The binder covers a long, mostly helical face of V-type ATP synthase subunit D from Chloroflexota. Nonpolar side chains run along this surface, with charged and polar ones scattered among them, and the 70-residue minibinder lays its first and third helices against it. The structures are models, and every effect on binding described here comes from calculation, with nothing measured at the bench.

The target sequence is MVEHASPTRMNLLARRTQIELAQQGRDLLTEKRNALIKELQKLAEQVMVRSDALEEAAANARQALAAAEAHDGPEMLRSAALATRKGIQVEAQVANIMGVQVPELAAPPIGRRLDERGYALTTTNPRIDAVAERYENVVGLMLALSAQEVQLQRLAQEIRSTTRRMNALEHVLLPRLRAEKEYIQMMLEERERESIFRFKRLQQSRLERSMEAN

The binder starts as MDLASAFDAAKEALPSRLRKILIEIMEGLGDPDDPLVRRMARSLRHSSLREAAKVFLKFLEDEFDDFDDD

Initially, helix 1 reaches from the target's Tyr135 past Leu145 and Glu149 to Ile159, while helix 3 follows the target from Arg33 to Asp52. Mutations are always in the binder, and each variant is compared with the best design so far, the reference.

Leu14 to Val, Ile21 to Leu and Phe67 to Asp are together predicted to improve binding. Val14 keeps the target's Leu145 and trades Met142 for Ile97, while Leu21 adds target Leu152 to its contacts with Glu149 and Gln153. Asp67 gives up the contact with target Asn34, and binder Ala10 now meets target Met98. A better nonpolar fit along helix 1 is plausible, though no mutation can take the credit alone. This variant becomes the reference.

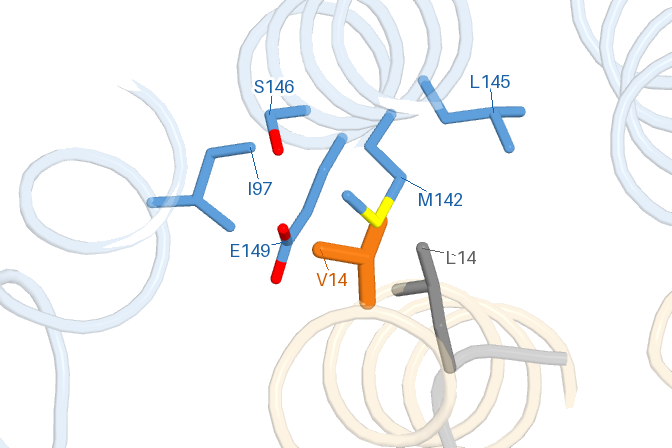
Leu14 to Val near target Ile97, Met142 and Leu145, with the old side chain gray, the new one orange and target residues blue. Only one of the repeated predictions is pictured each time, with dashes for its possible hydrogen bonds; the discussion ignores those that don't recur across predictions.

Phe56 to Trp, Leu60 to Ile and Phe64 to Leu, all in helix 3, leave predicted binding about the same. The pose shifts, but Trp56 still covers the target's Leu40 and Ala44, and Leu64 still lies against Asn34, Ile37 and Lys38. Ile60 keeps target Gln41 and loses Leu40. These hydrophobic exchanges seem tolerable as a set, and the reference stays.

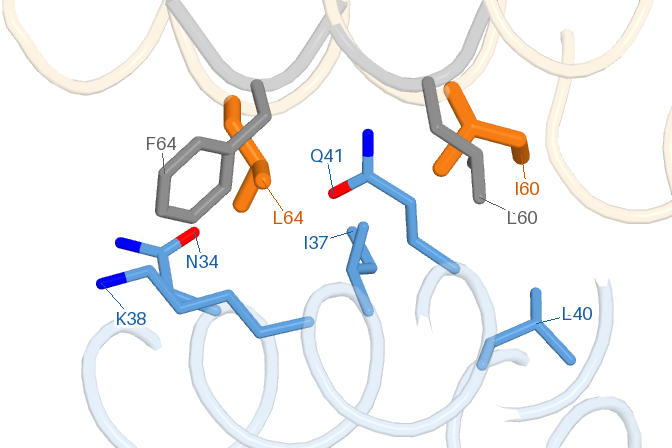
Phe64 to Leu and Leu60 to Ile beside target Asn34, Ile37, Lys38, Leu40 and Gln41.

With Met1 to Glu, Phe7 to Arg and Lys11 to Leu, predicted binding is much weaker. Phe7 sits among the target's Val94, Tyr135, Val138 and Val139, and arginine retains only Tyr135. Leu11 moves from target Ala58 to Leu54, Val138 and Met142, while Glu1 merely grazes target Arg78. I suspect the cost lies in putting a charge where an aromatic ring fills a greasy patch.

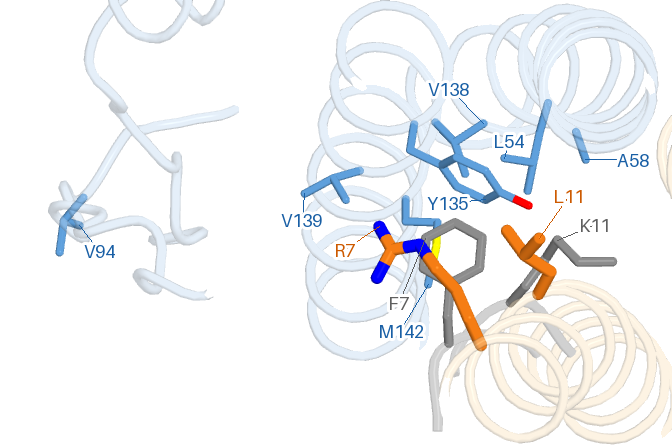
Lys11 to Leu and Phe7 to Arg among target Leu54, Val94, Tyr135, Val139 and Met142.

The combination of Asp2 to Ser, Ser16 to Arg and Leu21 to Ala is predicted to be harmless, though no gain. Positions 2 and 16 have no lasting target contact in either form. Ala21 loses the target's Leu152 and Gln153, but the binder shifts, bringing its Pro15 onto target Leu54 and its Leu18 onto target Val47, which may compensate.

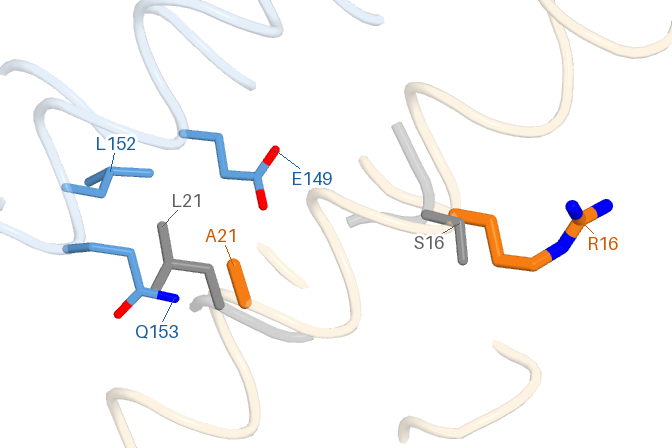
Leu21 to Ala and Ser16 to Arg, with target Glu149, Leu152 and Gln153.

Leu3 to Tyr, Leu21 to Ala and Glu61 to Gln rank level with the reference. Tyr3 leaves the target's Glu91 and hydrogen-bonds to the backbone of Ala81, while position 61 only brushes target Gln41 either way. Ala21 again keeps just target Glu149. With the same outcome in two backgrounds, a large side chain at 21 looks dispensable.

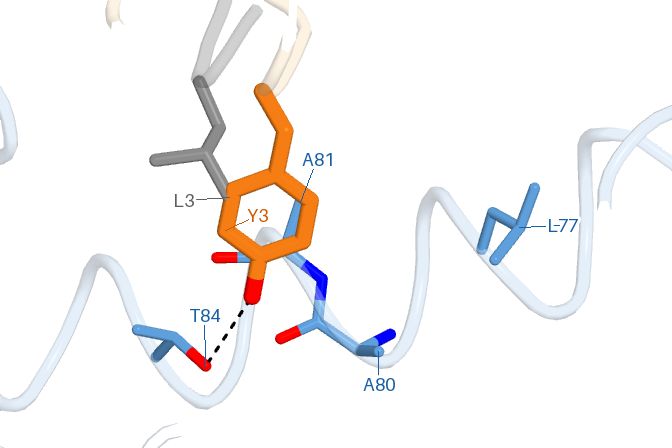
Leu3 to Tyr near target Leu77, Ala80, Ala81 and Thr84, with the old binder laid onto the new pose.

Phe7 to Val, Arg17 to Asn and Leu60 to Trp are predicted to impair binding severely. The model cannot place this binder reliably, so only the old contacts guide us. Valine offers less surface to the patch around target Tyr135, asparagine cannot replace Arg17's salt bridge to target Glu149, and tryptophan may crowd target Leu40 and Gln41. Any of these could be responsible.

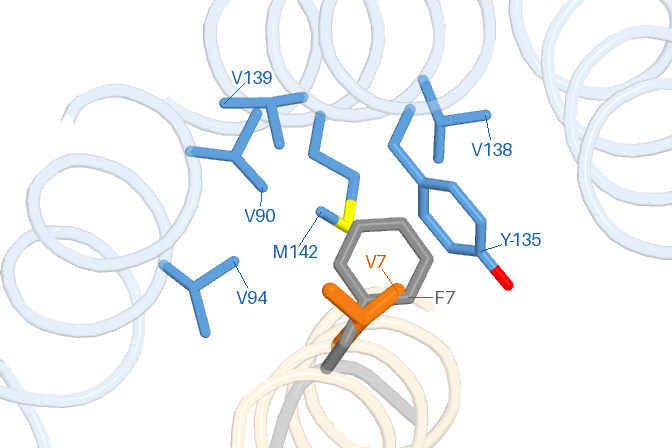
Phe7 to Val near target Val94, Tyr135, Val138 and Val139, with the variant laid onto the earlier design's pose.

A variant carrying Met1 to Ile, Leu22 to Met and Leu60 to Gln ranks far worse. Again no trustworthy pose emerges. In the reference, Met1 has no steady partner, Leu22 touches the target's Leu152, and Leu60 rests against its Leu40 and Gln41. Making position 60 polar is the sharpest chemical change and so my main suspect.

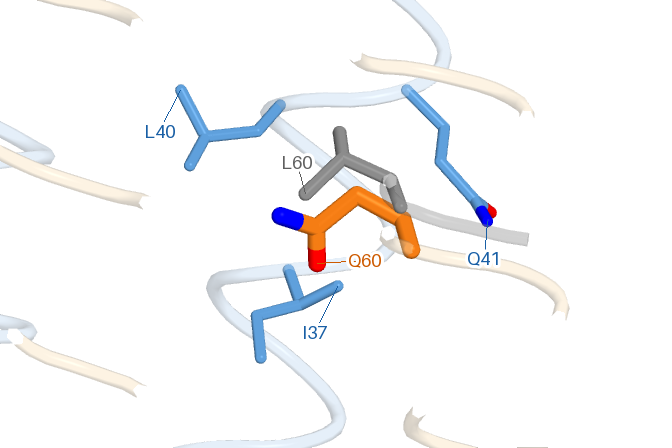
Leu60 to Gln beside target Ile37, Leu40 and Gln41.

Predicted binding is weaker after Asp8 to Asn, Arg17 to Gln and Leu21 to Gln. The neutral amides at 8 and 17 give up the salt bridges to target Arg62 and Glu149, respectively. Gln21 hydrogen-bonds to the backbone of that glutamate but loses target Leu152. Since the alanine variants at 21 lose the same contact harmlessly, the missing charge pairs are the likelier cause.

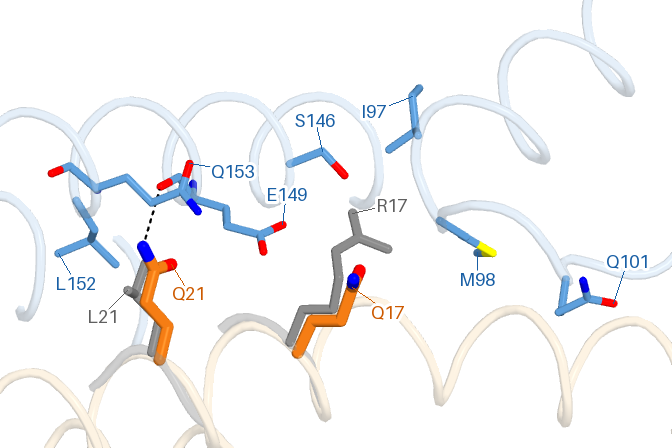
Arg17 to Gln and Leu21 to Gln around target Glu149, Leu152 and Gln153.

Asp8 to Tyr, Leu29 to Glu and Leu60 to Tyr are predicted to be very harmful, and the complex is too uncertain to read. Tyrosine at 8 removes the charge that pairs with target Arg62. Glu29 introduces one where leucine lightly touches target Arg33, Leu40 and Ile159, and Tyr60 puts a ring in a site that accommodates leucine. Their effects cannot be separated.

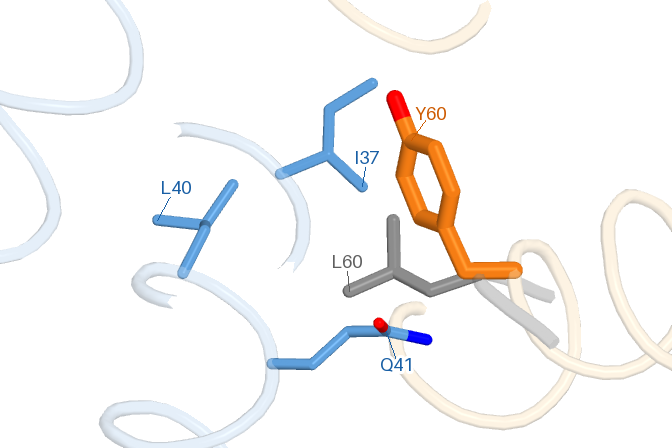
Leu60 to Tyr beside target Ile37, Leu40 and Gln41.

Combining Phe7 to Ala, Asp8 to Glu and Leu60 to Phe makes predicted binding far weaker. There is no dependable pose to inspect. Glu8 preserves the charge facing target Arg62, so I would look first to the ring removed from the patch at target Tyr135, or the ring added beside target Leu40.

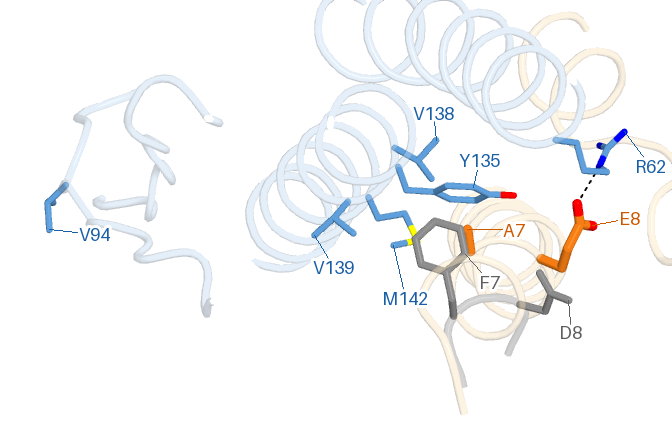
Phe7 to Ala and Asp8 to Glu, with target Arg62, Val94, Tyr135 and Val139.

Asp2 to Ser, Phe7 to Gly and Leu49 to Met rank worse than the reference. The binder shifts, Gly7 hardly reaches the target's Tyr135, and Met49 only skims Val47 and Ser51, where leucine sits firmly. Ser2 remains out of contact. Lost nonpolar packing probably explains the drop, though it is milder than with the larger replacements at 7, perhaps because of their companion mutations.

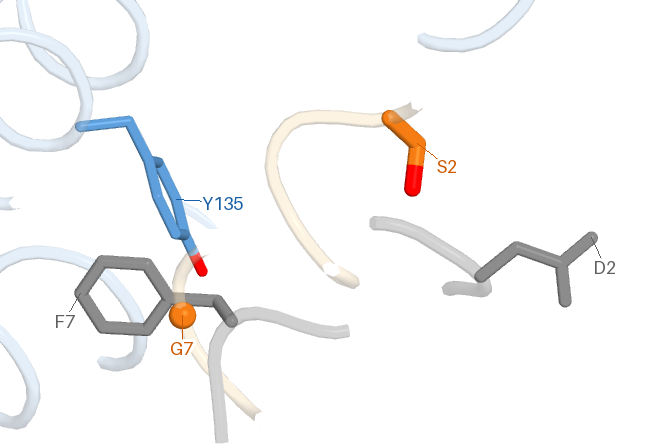
Phe7 to Gly and Asp2 to Ser, with target Tyr135 and the old binder laid onto the new pose.

Asp2 to Ser, this time with Leu57 to Val and Leu60 to Gln, is predicted to impair binding greatly. In a shifted pose, Val57 keeps the target's Glu45 but loses Gln41 and Ala44. Gln60 leaves target Leu40 and makes only glancing contact with Gln41 and Glu45. Ser2 still touches nothing steadily, which points to the two leucines as the grip of helix 3.

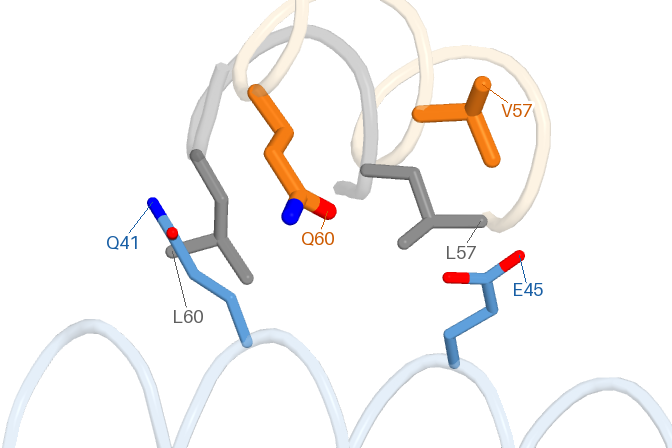
Leu57 to Val and Leu60 to Gln near target Gln41 and Glu45, with the old binder laid onto the new pose.

For Arg17 to Glu, Leu29 to Arg and Ala53 to Pro, predicted binding is much weaker. The model settles on no convincing arrangement, and each mutation is a plausible liability. Glu17 would face the like charge of target Glu149, and Arg29 would approach target Arg33. Proline could disrupt helix 3 where Ala53 meets target Met48.

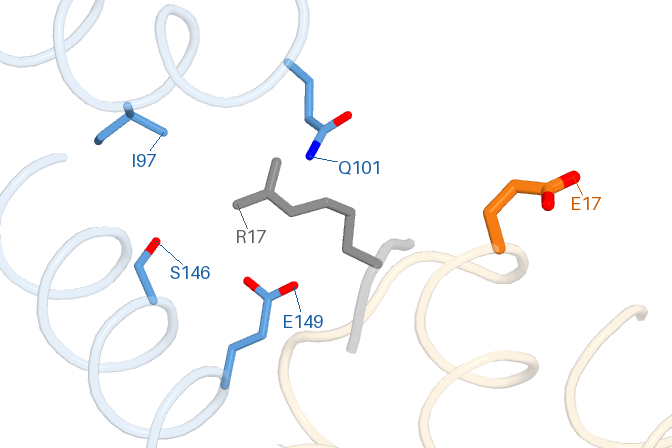
Arg17 to Glu near target Ile97, Ser146 and Glu149, with the variant laid onto the earlier design's pose.

Lys11 to Tyr, Leu18 to Lys and Lys54 to Tyr rank far worse. Both tyrosines gain contact, Tyr11 adding target Leu54 and Arg62 and Tyr54 settling against target Met48. Lys18, however, brings a charge against the target's Leu145, hydrogen-bonding to its backbone, and binder Arg17 loses its packing against target Glu149. The cost of partly burying that lysine may outweigh the added aromatic surface.

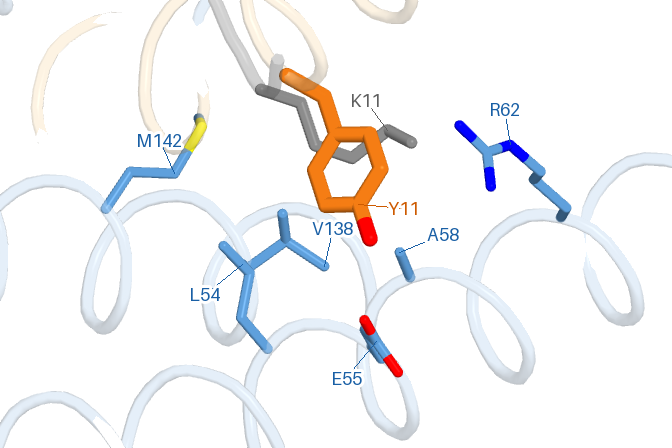
Lys11 to Tyr among target Leu54, Glu55, Ala58 and Arg62.

Phe7 to Tyr, Val14 to Ile and Phe56 to Ile are predicted to be strongly harmful. Tyr7 stays in its patch and hydrogen-bonds to the backbone of target Tyr135, and Ile14 adds target Met142. Ile56, though, loses the target's Leu40 and Ala44, and binder Arg50 comes away from target Met48. As the variant with tryptophan at 56 holds level, that site may need a ring's reach, but a penalty for the hydroxyl at 7 remains possible.

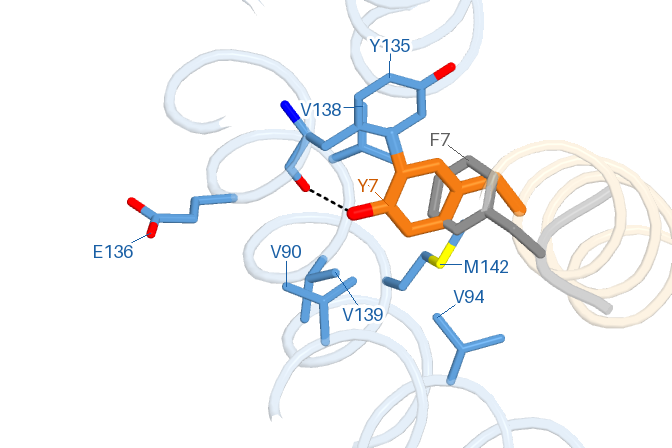
Phe7 to Tyr among target Val90, Val94, Tyr135, Val139 and Met142.

Predicted binding is far weaker with Asp2 to Gln, Arg17 to Tyr and Phe64 to Gln. Tyr17 replaces the salt bridge with hydrogen bonds to target Glu149 and Gln153. Gln64 keeps target Ile37 and bonds to the backbone of Asn34 but loses Lys38, while Gln2 stays free. The new hydrogen bonds apparently do not repay the lost charge pair and hydrophobic cover.

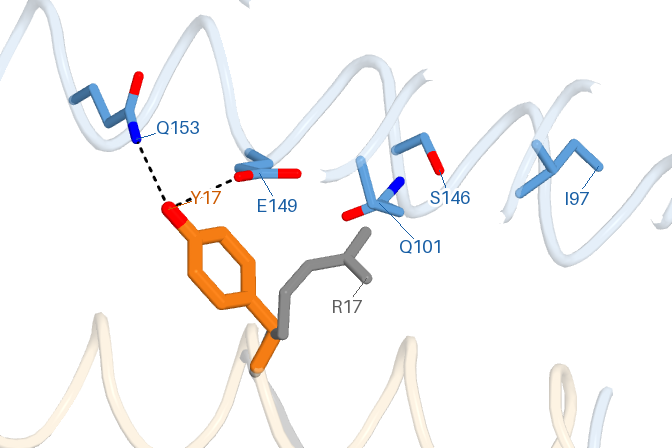
Arg17 to Tyr near target Ser146, Glu149 and Gln153.

Ala4 to Glu, Pro15 to Phe and Asp68 to Ile are predicted to improve binding. All three positions previously have little or no contact. Now Glu4 lies against the target's Arg62 and Leu65, Phe15 spreads over its Ser51, Leu54 and Glu55, and Ile68 reaches its Lys38. Replacing proline may also steady helix 1. The gain probably comes from widening the interface while keeping its core, and this variant becomes the reference.

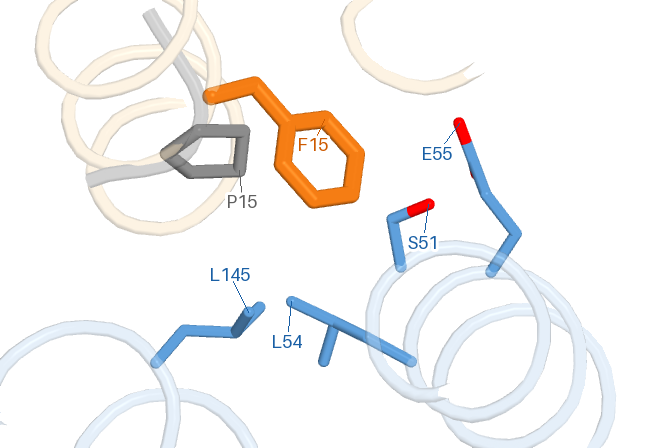
Pro15 to Phe over target Ser51, Leu54 and Glu55.

Against it, Ala6 to Leu, Ile23 to Glu and Asp67 to Tyr make no real difference to predicted binding. Leu6 loses alanine's faint touch on target Val94, and position 23 stays off the interface. Tyr67 leans on target Asn34 and makes a backbone hydrogen bond to it, with no evident net benefit. These mutations are not kept.

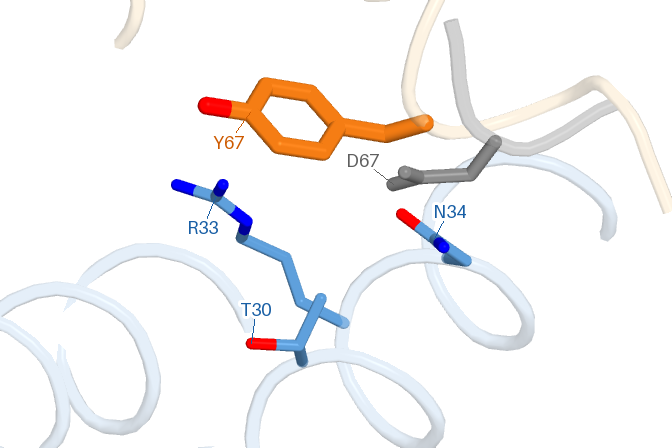
Asp67 to Tyr near target Thr30, Arg33 and Asn34, with the old binder laid onto the new pose.

The best design therefore carries Ala4 to Glu, Leu14 to Val, Pro15 to Phe, Ile21 to Leu, Phe67 to Asp and Asp68 to Ile. It ranks far better than the start, with a confidently modelled interface.

Its sequence is MDLESAFDAAKEAVFSRLRKLLIEIMEGLGDPDDPLVRRMARSLRHSSLREAAKVFLKFLEDEFDDDIDD

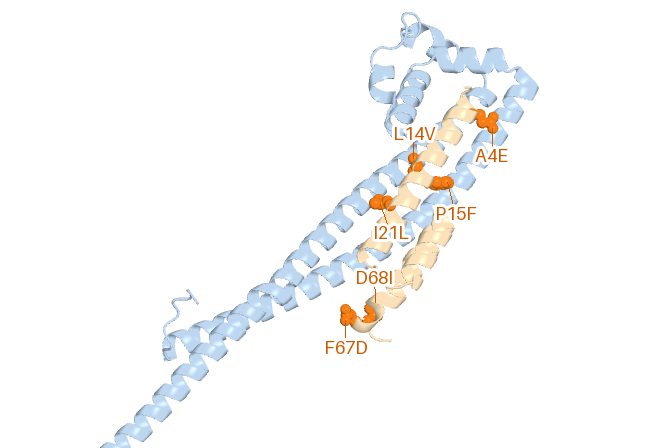
The final complex, with the target pale blue, the binder pale orange and side chains that differ from the start as orange spheres.

With the caveat that mutations always come in groups, the predictions favor hydrophobic anchors on both helices. On helix 1, that means phenylalanine at 7 for the target's Val94, Tyr135 and Val139, and nonpolar residues at 14 and 18 for its Leu145. On helix 3, it means an aromatic at 56 and leucines at 57 and 60 along target Leu40, Gln41 and Ala44, with a hydrophobe at 64 over target Ile37. Isoleucine appears acceptable at 60, as does alanine at 21.

Around this core, the predictions favor Arg17 paired with target Glu149 and Asp8 with target Arg62, plus the added reach of Glu4, Phe15 and Ile68. They argue against replacing Phe7, putting aromatic or polar residues at 60, placing charges at 18 or 29, and trading salt bridges or nonpolar packing for extra hydrogen bonds.